# Fitting a nanobody to a charged helical surface

When a binder covers a surface that mixes nonpolar and acidic side chains, it must fit the nonpolar patches closely while replacing the water it strips from the carboxylates. Such a surface, formed by helices and neighbouring loops, is the site considered here. It belongs to a Pseudomonadota protein containing a calcium/calmodulin-dependent protein kinase II association domain. All structures and binding outcomes below are predicted by computation, not measured.

Target sequence: MRYLTLIPFACALLASNVHAATSEPCHAASEKEIAGLFDRWNASLQTGNPAKVVANYASKSVLLPTLSNKPRLTADEKADYFVHFLEGKPVGSIDSRSIEVDCNSAVDAGLYTFKFADGKQVKARYTFTYKWSKGQWLITSHHSSAMPEKG

Starting nanobody: QVQLVESGGGLAKPGGSLRLSCVATGTNFIFGSMGWYRQAPGKDRELVAEITLMRNTKYADSVKGRFTISRDDAKNAVYLQMSDLKSEDTAVYYCNIRKPSSDYDPGDTDNYWGQGTRVTVSS

In silico complex, binder last:
Amino acid sequence: MRYLTLIPFACALLASNVHAATSEPCHAASEKEIAGLFDRWNASLQTGNPAKVVANYASKSVLLPTLSNKPRLTADEKADYFVHFLEGKPVGSIDSRSIEVDCNSAVDAGLYTFKFADGKQVKARYTFTYKWSKGQWLITSHHSSAMPEKG
Amino acid sequence: QVQLVESGGGLAKPGGSLRLSCVATGTNFIFGSMGWYRQAPGKDRELVAEITLMRNTKYADSVKGRFTISRDDAKNAVYLQMSDLKSEDTAVYYCNIRKPSSDYDPGDTDNYWGQGTRVTVSS
């Protein structure tokens, strides 16, 4: 009597973790996530430190500020603008807003108001553009302009 | 009123080291550029080193690789570490602090100067 023992062949798949090279994945952000970037920028104003404000901006970015005719292209140029802006201890708030989110980019545009420590208020029109890079959103352009009409 | 107090000057031998310090009082903590200039006898005042708020640096060619500028914004201070000193480094060293105008313009800044600290390098 010959007993045939069937040994089940367990195919151990040695899975080499071959990950196909992929393009940088889309970071799908909500409008709430993009709205939070203004809160981050506004909170940085409360530090009183221009370098912390500039940290919100990508290394290749442009600031077109309300109170200066000169575009600010470098980190030092942006920091120089904020040296004076921060002296007034500004606190911003959004009056109206439109957000558009795309893969790894976003636009937040509208009206905001700054309240200063001396009690003055300034209302302006804004556009922030953002890029997702290396795990964070950074400002690629920031345009702020005065209100042209009295109402 | 802004006052700049320099220290750390003195006598050194060639190849030696000194560390200059400058502390600002009587103003807001945040400045734009901070730096050191020097004036040797019979010469015009010249830039030695400058450091911006974002920590970008500029050095005179004659001191590159030997001098290092740094700043400490918590102390309102700027420093010049001077190494491998040479006789041509003999001068009065002046602290300079620049605050940009409210409208950005490279030529439109407030300048603050210290009284100077003497550095003598002699064989």

Residues are numbered sequentially along each chain, not by an antibody scheme. Initially, the nanobody's CDR1 and CDR2 loops cover the target's Pro50, CDR2 hydrogen-bonds to Asp76, and CDR3 reaches Asp80, Val83, His84 and Glu87. Each candidate is built from and compared with the reference, the best design up to that point.

## Candidate 1: I30Q

The binder's Ile30, in CDR1, rests against the target's Pro50. In the prediction, I30Q appears favorable to binding, and this candidate becomes the reference. Gln30 makes no steady target contact, so the contacts do not explain the gain.

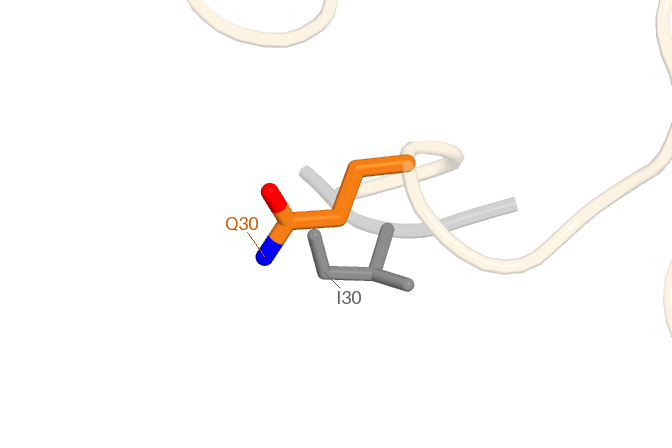
I30Q with the designs superimposed and no target residue near enough to draw; in close-ups, old side chains are gray, new ones orange and target residues blue. These views use one predicted model apiece and draw its polar contacts as dashes; the text counts only contacts that most of the models share.

## Candidate 2: S102N

Ser102, in CDR3, only grazes the target's His84. The sequence containing S102N is predicted to bind much more tightly, and the substitution is kept. Asn102 lies against His84, while the binder's Phe29, Leu53 and Lys99 gain contacts with the target's Glu87, Ala51 and His84, respectively. The larger amide may help seat CDR3 and, through it, the other loops.

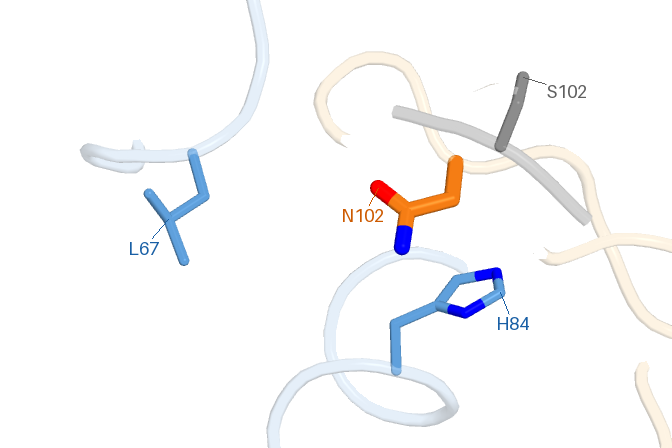
S102N, superimposed, with the target's Leu67 and His84.

## Candidate 3: Y104A

The ring of Tyr104, in CDR3, meets Leu67 in a target loop. The binder bearing Y104A is modelled to engage the target far less tightly than the reference and is discarded. Ala104 has no lasting contact, and the binder's Phe29, Gln30 and Leu53 also lose contacts. A large side chain here probably helps position the whole binder.

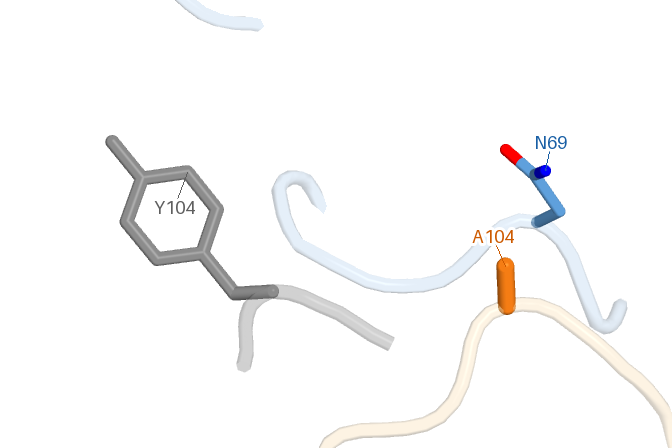
Y104A, superimposed, with the target's Asn69.

## Candidate 4: D105T

Asp105, in CDR3, has no steady partner on the target. With D105T, predicted binding falls sharply, so the reference stands. Thr105 makes no contact either, but the binder's Asp103 loses its hydrogen bond to the target's Ser68, and Leu53 leaves the target's Ala51. The effect seems indirect, perhaps acting through the shape of this particular loop sequence.

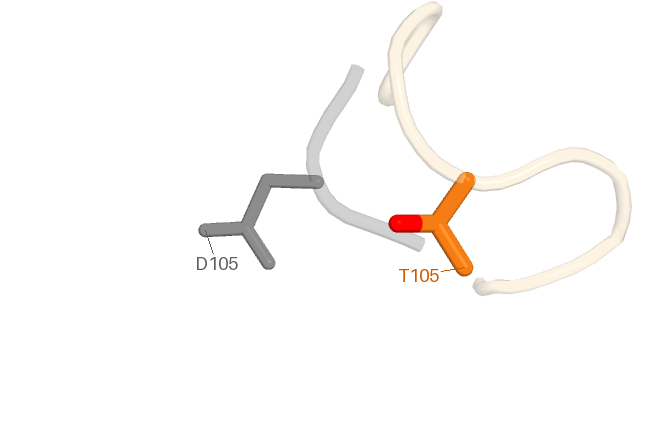
D105T, superimposed, with no target residue near enough to draw.

## Candidate 5: K99R, D103P and D105T

In CDR3, Lys99 touches the target's His84 and forms a salt bridge with Glu87. The binder's Asp103 hydrogen-bonds to the target's Ser68 and Asn69 backbone and pairs with Arg72, while Asp105 makes no steady contact. If K99R, D103P and D105T are applied together, binding is expected to rise, and all three enter the reference.

Arg99 keeps the salt bridge, and Pro103 trades polar contacts for packing against the target's Tyr81 and His84. Proline restricts the backbone and may favor a loop shape that accommodates Thr105. No single substitution can be credited, but one that was costly alone can evidently belong to a better combination.

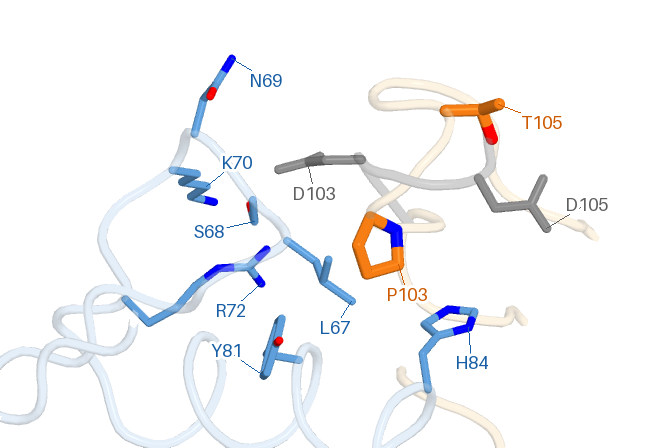
D103P and D105T with the target's Leu67, Ser68, Asn69, Lys70, Arg72, Tyr81 and His84.

## Candidate 6: G32N, N56T and P100K

Gly32 in CDR1 has no steady contact, and Asn56 in CDR2 hydrogen-bonds to the target's Asp76. Pro100 in CDR3 sits against the target's Asp80 and Val83, with a backbone hydrogen bond to His84. Together, G32N, N56T and P100K appear strongly unfavorable to predicted binding and are dropped.

Asn32 finds no partner, Thr56 keeps the hydrogen bond, and Lys100 forms a salt bridge with Asp80 but loses Val83 and His84. The pose shifts, and the binder's Met54 loses its backbone bond to Asp76. The new charge pair seemingly cannot offset the altered fit, though blame cannot be divided among the three.

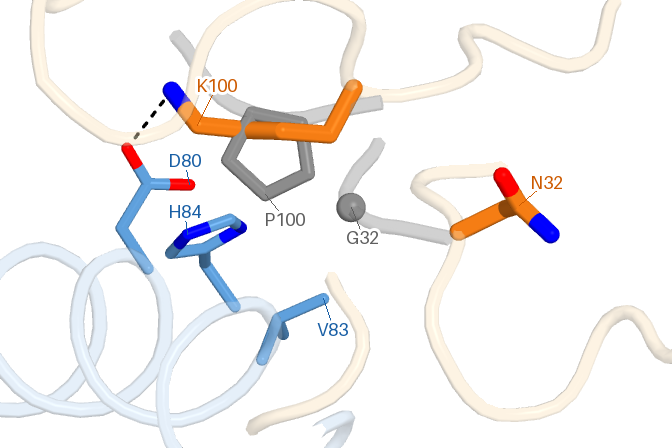
P100K and G32N with the target's Asp80, Val83 and His84.

## Candidate 7: Q30I and R98K

Gln30 by now touches the target's Pro50, while Arg98 in CDR3 has no steady contact. The sequence containing Q30I and R98K is computed to bind more tightly and becomes the reference. Lys98 makes no steady contact either. Ile30 nestles among the target's Pro50, Val83, Leu86 and Glu87, with a backbone hydrogen bond to Glu87. The remodelled CDR3 may let isoleucine reach this largely nonpolar patch as it initially could not, although R98K may also contribute.

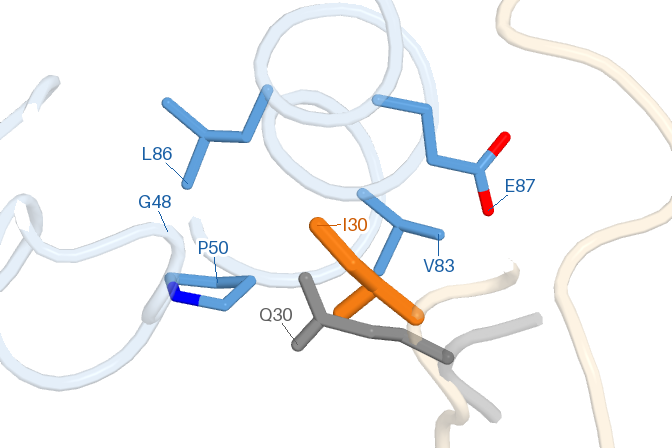
Q30I with the target's Gly48, Pro50, Val83, Leu86 and Glu87.

## Candidate 8: T52N and P100M

Thr52, in CDR2, touches and hydrogen-bonds to the target's Asp76, and Pro100 covers the target's Asp80 and Val83. The binder bearing T52N and P100M is predicted to engage far less tightly than the reference, which is retained. The complex cannot be modelled reliably, so new contacts are unknown. Either disturbing the hydrogen bond or losing proline's rigidity could be responsible.

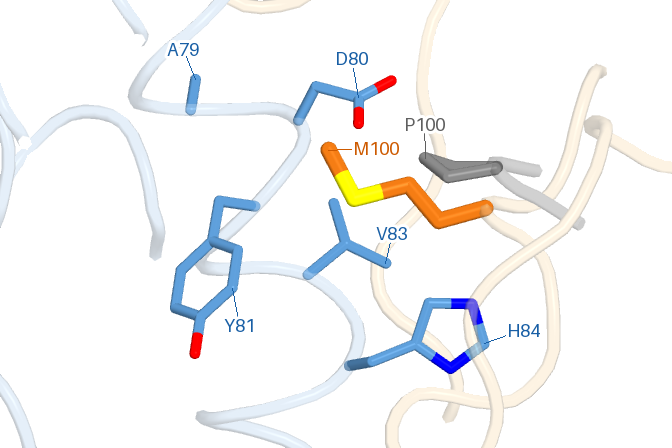
P100M, superimposed, with the target's Ala79, Asp80, Tyr81, Val83 and His84.

## Candidate 9: F29Y and Y104W

Phe29, in CDR1, brushes the target's Glu87. Tyr104 contacts the target's Leu67 and makes backbone hydrogen bonds with Ser68 and Arg72. With F29Y and Y104W, computed binding stays about level, and the reference is unchanged. Tyr29 still just brushes Glu87, and Trp104 retains only the Ser68 bond. Both positions seem to tolerate another aromatic ring, unless opposing effects cancel.

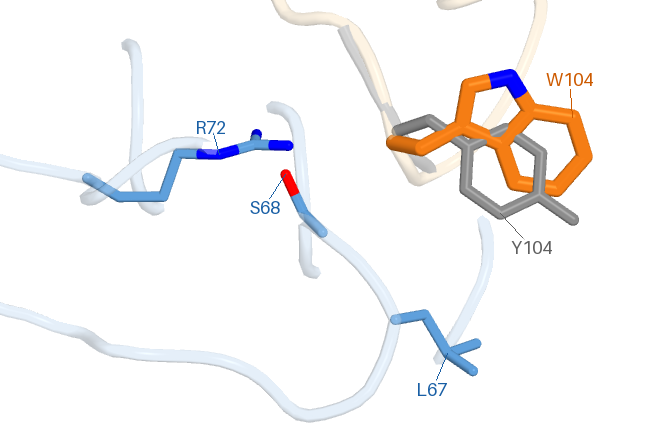
Y104W with the target's Leu67, Ser68 and Arg72.

## Candidate 10: I30M

Ile30 occupies the patch formed by the target's Pro50, Val83, Leu86 and Glu87. If I30M is applied, binding is expected to fall, so isoleucine stays. Met30 touches only Pro50, and the backbone bond to Glu87 disappears. Methionine is also nonpolar, but its flexible, unbranched chain probably fits this patch less well.

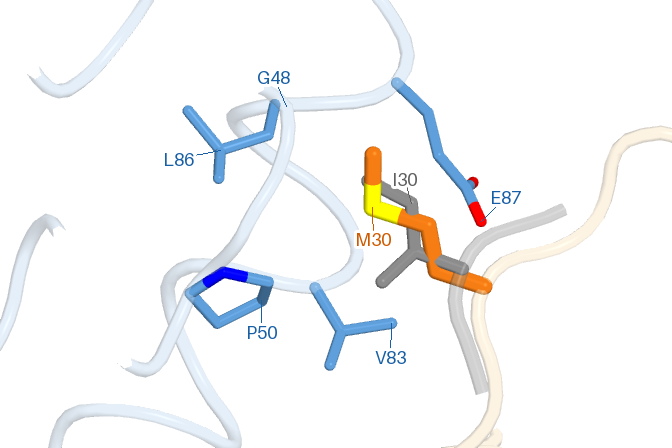
I30M with the target's Gly48, Pro50, Val83, Leu86 and Glu87.

## Candidate 11: I30V

I30V keeps the branching of Ile30 but removes one carbon from the same patch. The substitution appears strongly unfavorable in the prediction and is not kept. Val30 reaches the target's Pro50 and Val83 but neither Leu86 nor Glu87. In this reference, the position seems to need length as well as branching.

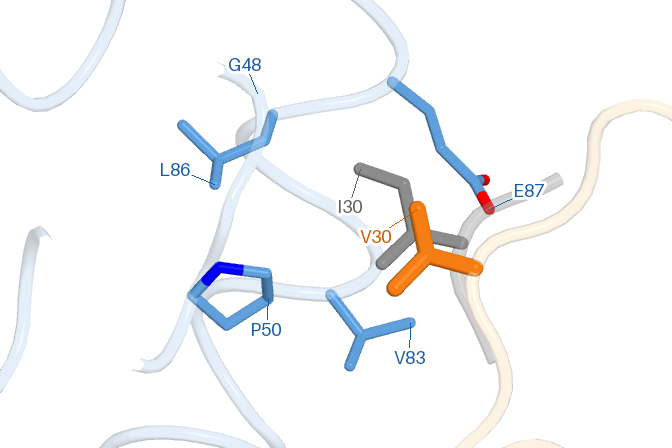
I30V with the target's Gly48, Pro50, Val83, Leu86 and Glu87.

## Candidate 12: F29N

Phe29 makes only glancing contact with the target's Glu87. The sequence containing F29N is predicted to bind more loosely and is set aside. Asn29 has no steady contact, and CDR1 rearranges: Ile30 leaves the target's Pro50, Val83 and Leu86, while the binder's Phe31 moves onto Asn49, Pro50 and Val83. The ring at position 29 probably helps hold its neighbour in place.

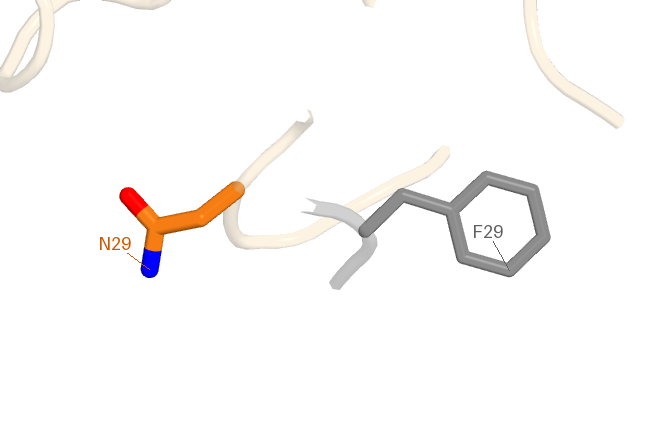
F29N, superimposed, with no target residue near enough to draw.

## Candidate 13: L53I

Leu53, in CDR2, lies against the target's Pro50 and Ala79. The binder bearing L53I is modelled to engage about as tightly as the reference, which stands. Ile53 contacts the target's Ala51 and Ala79. The binder's Ile30 loses part of its patch, but Phe31 gains the target's Pro50 and Val83, and Gly107 makes a backbone hydrogen bond with Asp80. These changes may roughly balance.

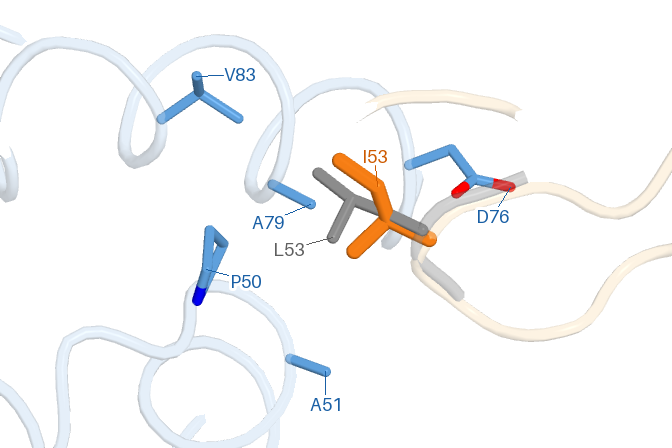
L53I with the target's Pro50, Ala51, Asp76, Ala79 and Val83.

## Candidate 14: R99Y

Arg99 forms a salt bridge with the target's Glu87. With R99Y, predicted binding drops steeply, and arginine is retained. No dependable binding arrangement emerges. Lysine and arginine both pair with this carboxylate, so the likely cause is the replacement of a positive charge by a bulky neutral ring.

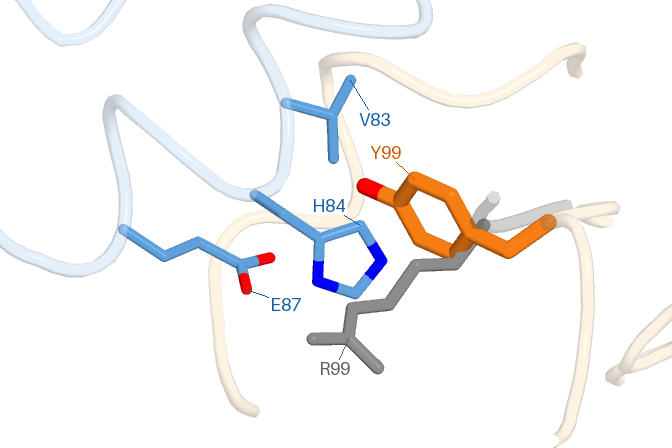
R99Y, superimposed, with the target's Val83, His84 and Glu87.

## Candidate 15: F31L, L53F and N102Q

Phe31 in CDR1 skims the target's Val83, Leu53 meets the target's Pro50 and Ala79, and Asn102 makes a backbone hydrogen bond with the target's His84. If F31L, L53F and N102Q are applied, binding is expected to fall sharply, so none is kept. The binder's placement is too uncertain to assign contacts. Crowding by Phe53 is plausible, but all three loops have changed at once.

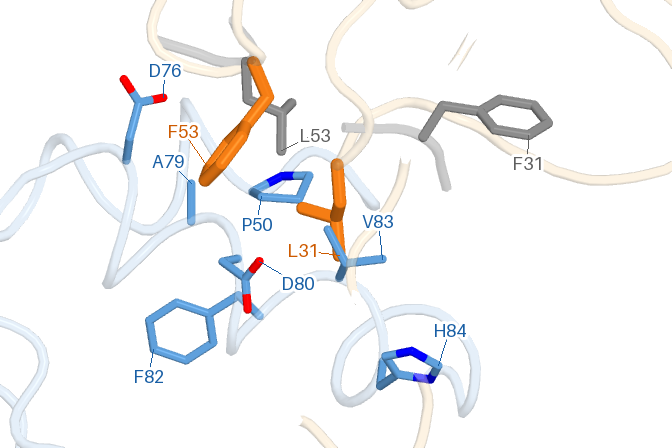
L53F and F31L, superimposed, with the target's Pro50, Asp76, Ala79, Asp80, Phe82, Val83 and His84.

## Candidate 16: N102S

N102S returns Asn102, with its backbone bond to the target's His84, to the original serine. It appears unfavorable to predicted binding, and asparagine stays. Ser102 touches His84 without that bond, while the binder's Arg99 gains a hydrogen bond to the histidine. Asparagine is thus preferred in two different backgrounds, perhaps because it sets the local backbone better.

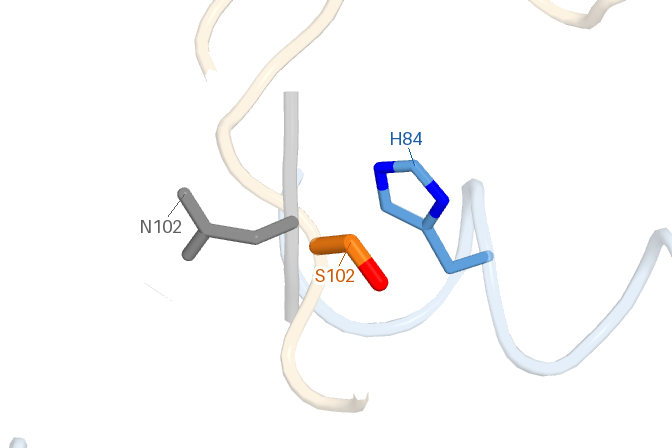
N102S with the target's His84.

## Candidate 17: L53K

Leu53 covers the target's nonpolar Pro50 and Ala79. The sequence containing L53K is computed to bind far more loosely and is discarded. Modelling gives no trustworthy complex. Since isoleucine is tolerated, the likely problem is the cost of burying a charge on this patch, even with the target's Asp76 and Asp80 nearby.

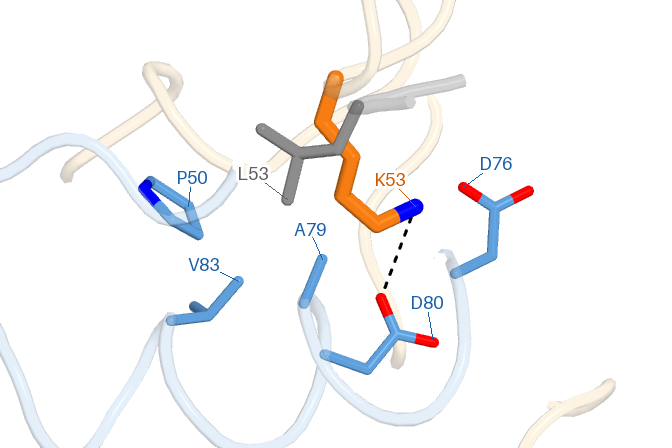
L53K, superimposed, with the target's Pro50, Asp76, Ala79, Asp80 and Val83.

## Candidate 18: P100R

Pro100 rests on the target's Asp80 and Val83 and bonds through its backbone to His84. The binder bearing P100R is predicted to engage far less tightly than the reference and is not adopted.

Arg100 keeps the backbone bond and forms a salt bridge with Asp80, but it loses Val83 and approaches the target's positively charged Arg72. The binder's Pro103 also loses the target's Leu67, Arg72 and Tyr81. Every candidate lacking Pro100 fares poorly, which suggests that its compact, rigid ring matters more than an added charge pair.

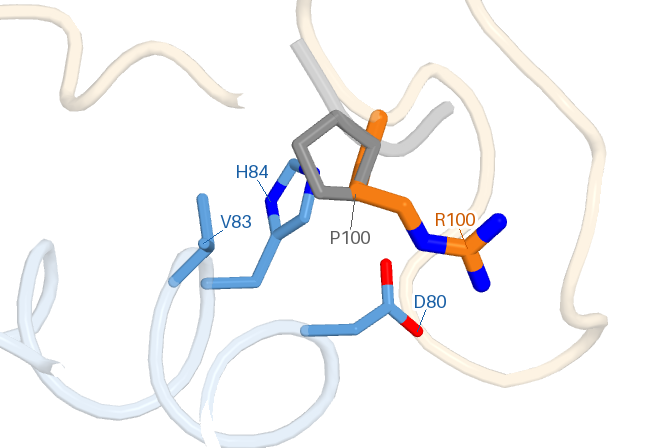
P100R with the target's Asp80, Val83 and His84.

## The resulting design

The best design overall is candidate 7, which carries R98K, K99R, S102N, D103P and D105T, with Ile30 restored. It is predicted to bind far better than the starting nanobody, and its interface is modelled with confidence.

Final sequence: QVQLVESGGGLAKPGGSLRLSCVATGTNFIFGSMGWYRQAPGKDRELVAEITLMRNTKYADSVKGRFTISRDDAKNAVYLQMSDLKSEDTAVYYCNIKRPSNPYTPGDTDNYWGQGTRVTVSS

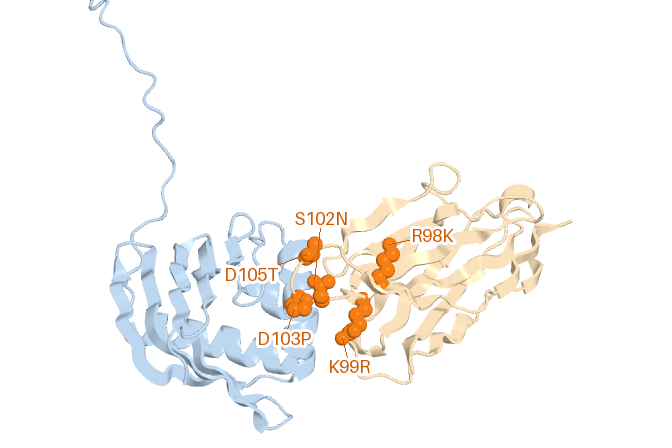
The final complex, with the target pale blue, the binder pale orange and side chains that differ from the start as orange spheres.

## What this target wants from a binder

On the nonpolar patches, the predictions favor branched aliphatic side chains. With the final CDR3, Ile30 best fits the target's Pro50, Val83 and Leu86, apparently supported by an aromatic residue at binder position 29. Leucine or isoleucine at binder position 53 suits the target's Ala79, and the binder's Met54, never varied, covers the adjacent helical surface.

For the acidic groups, the predictions favor keeping Thr52 and Asn56 as hydrogen-bond partners for the target's Asp76, although neither is tested alone, and a positive residue at binder position 99 opposite Glu87. In CDR3, they favor Pro100 over the target's Asp80 and Val83, Asn102 beside His84, Pro103 (introduced only in combination) against Tyr81, and an aromatic residue at position 104 by the Leu67 loop.

The predictions argue against lysine at binder position 53, tyrosine at 99, alanine at 104, methionine or valine at 30, and giving up Pro100 for a salt bridge. They also favor judging each substitution in its own background, since residues that hardly touch the target can change how their neighbours meet it.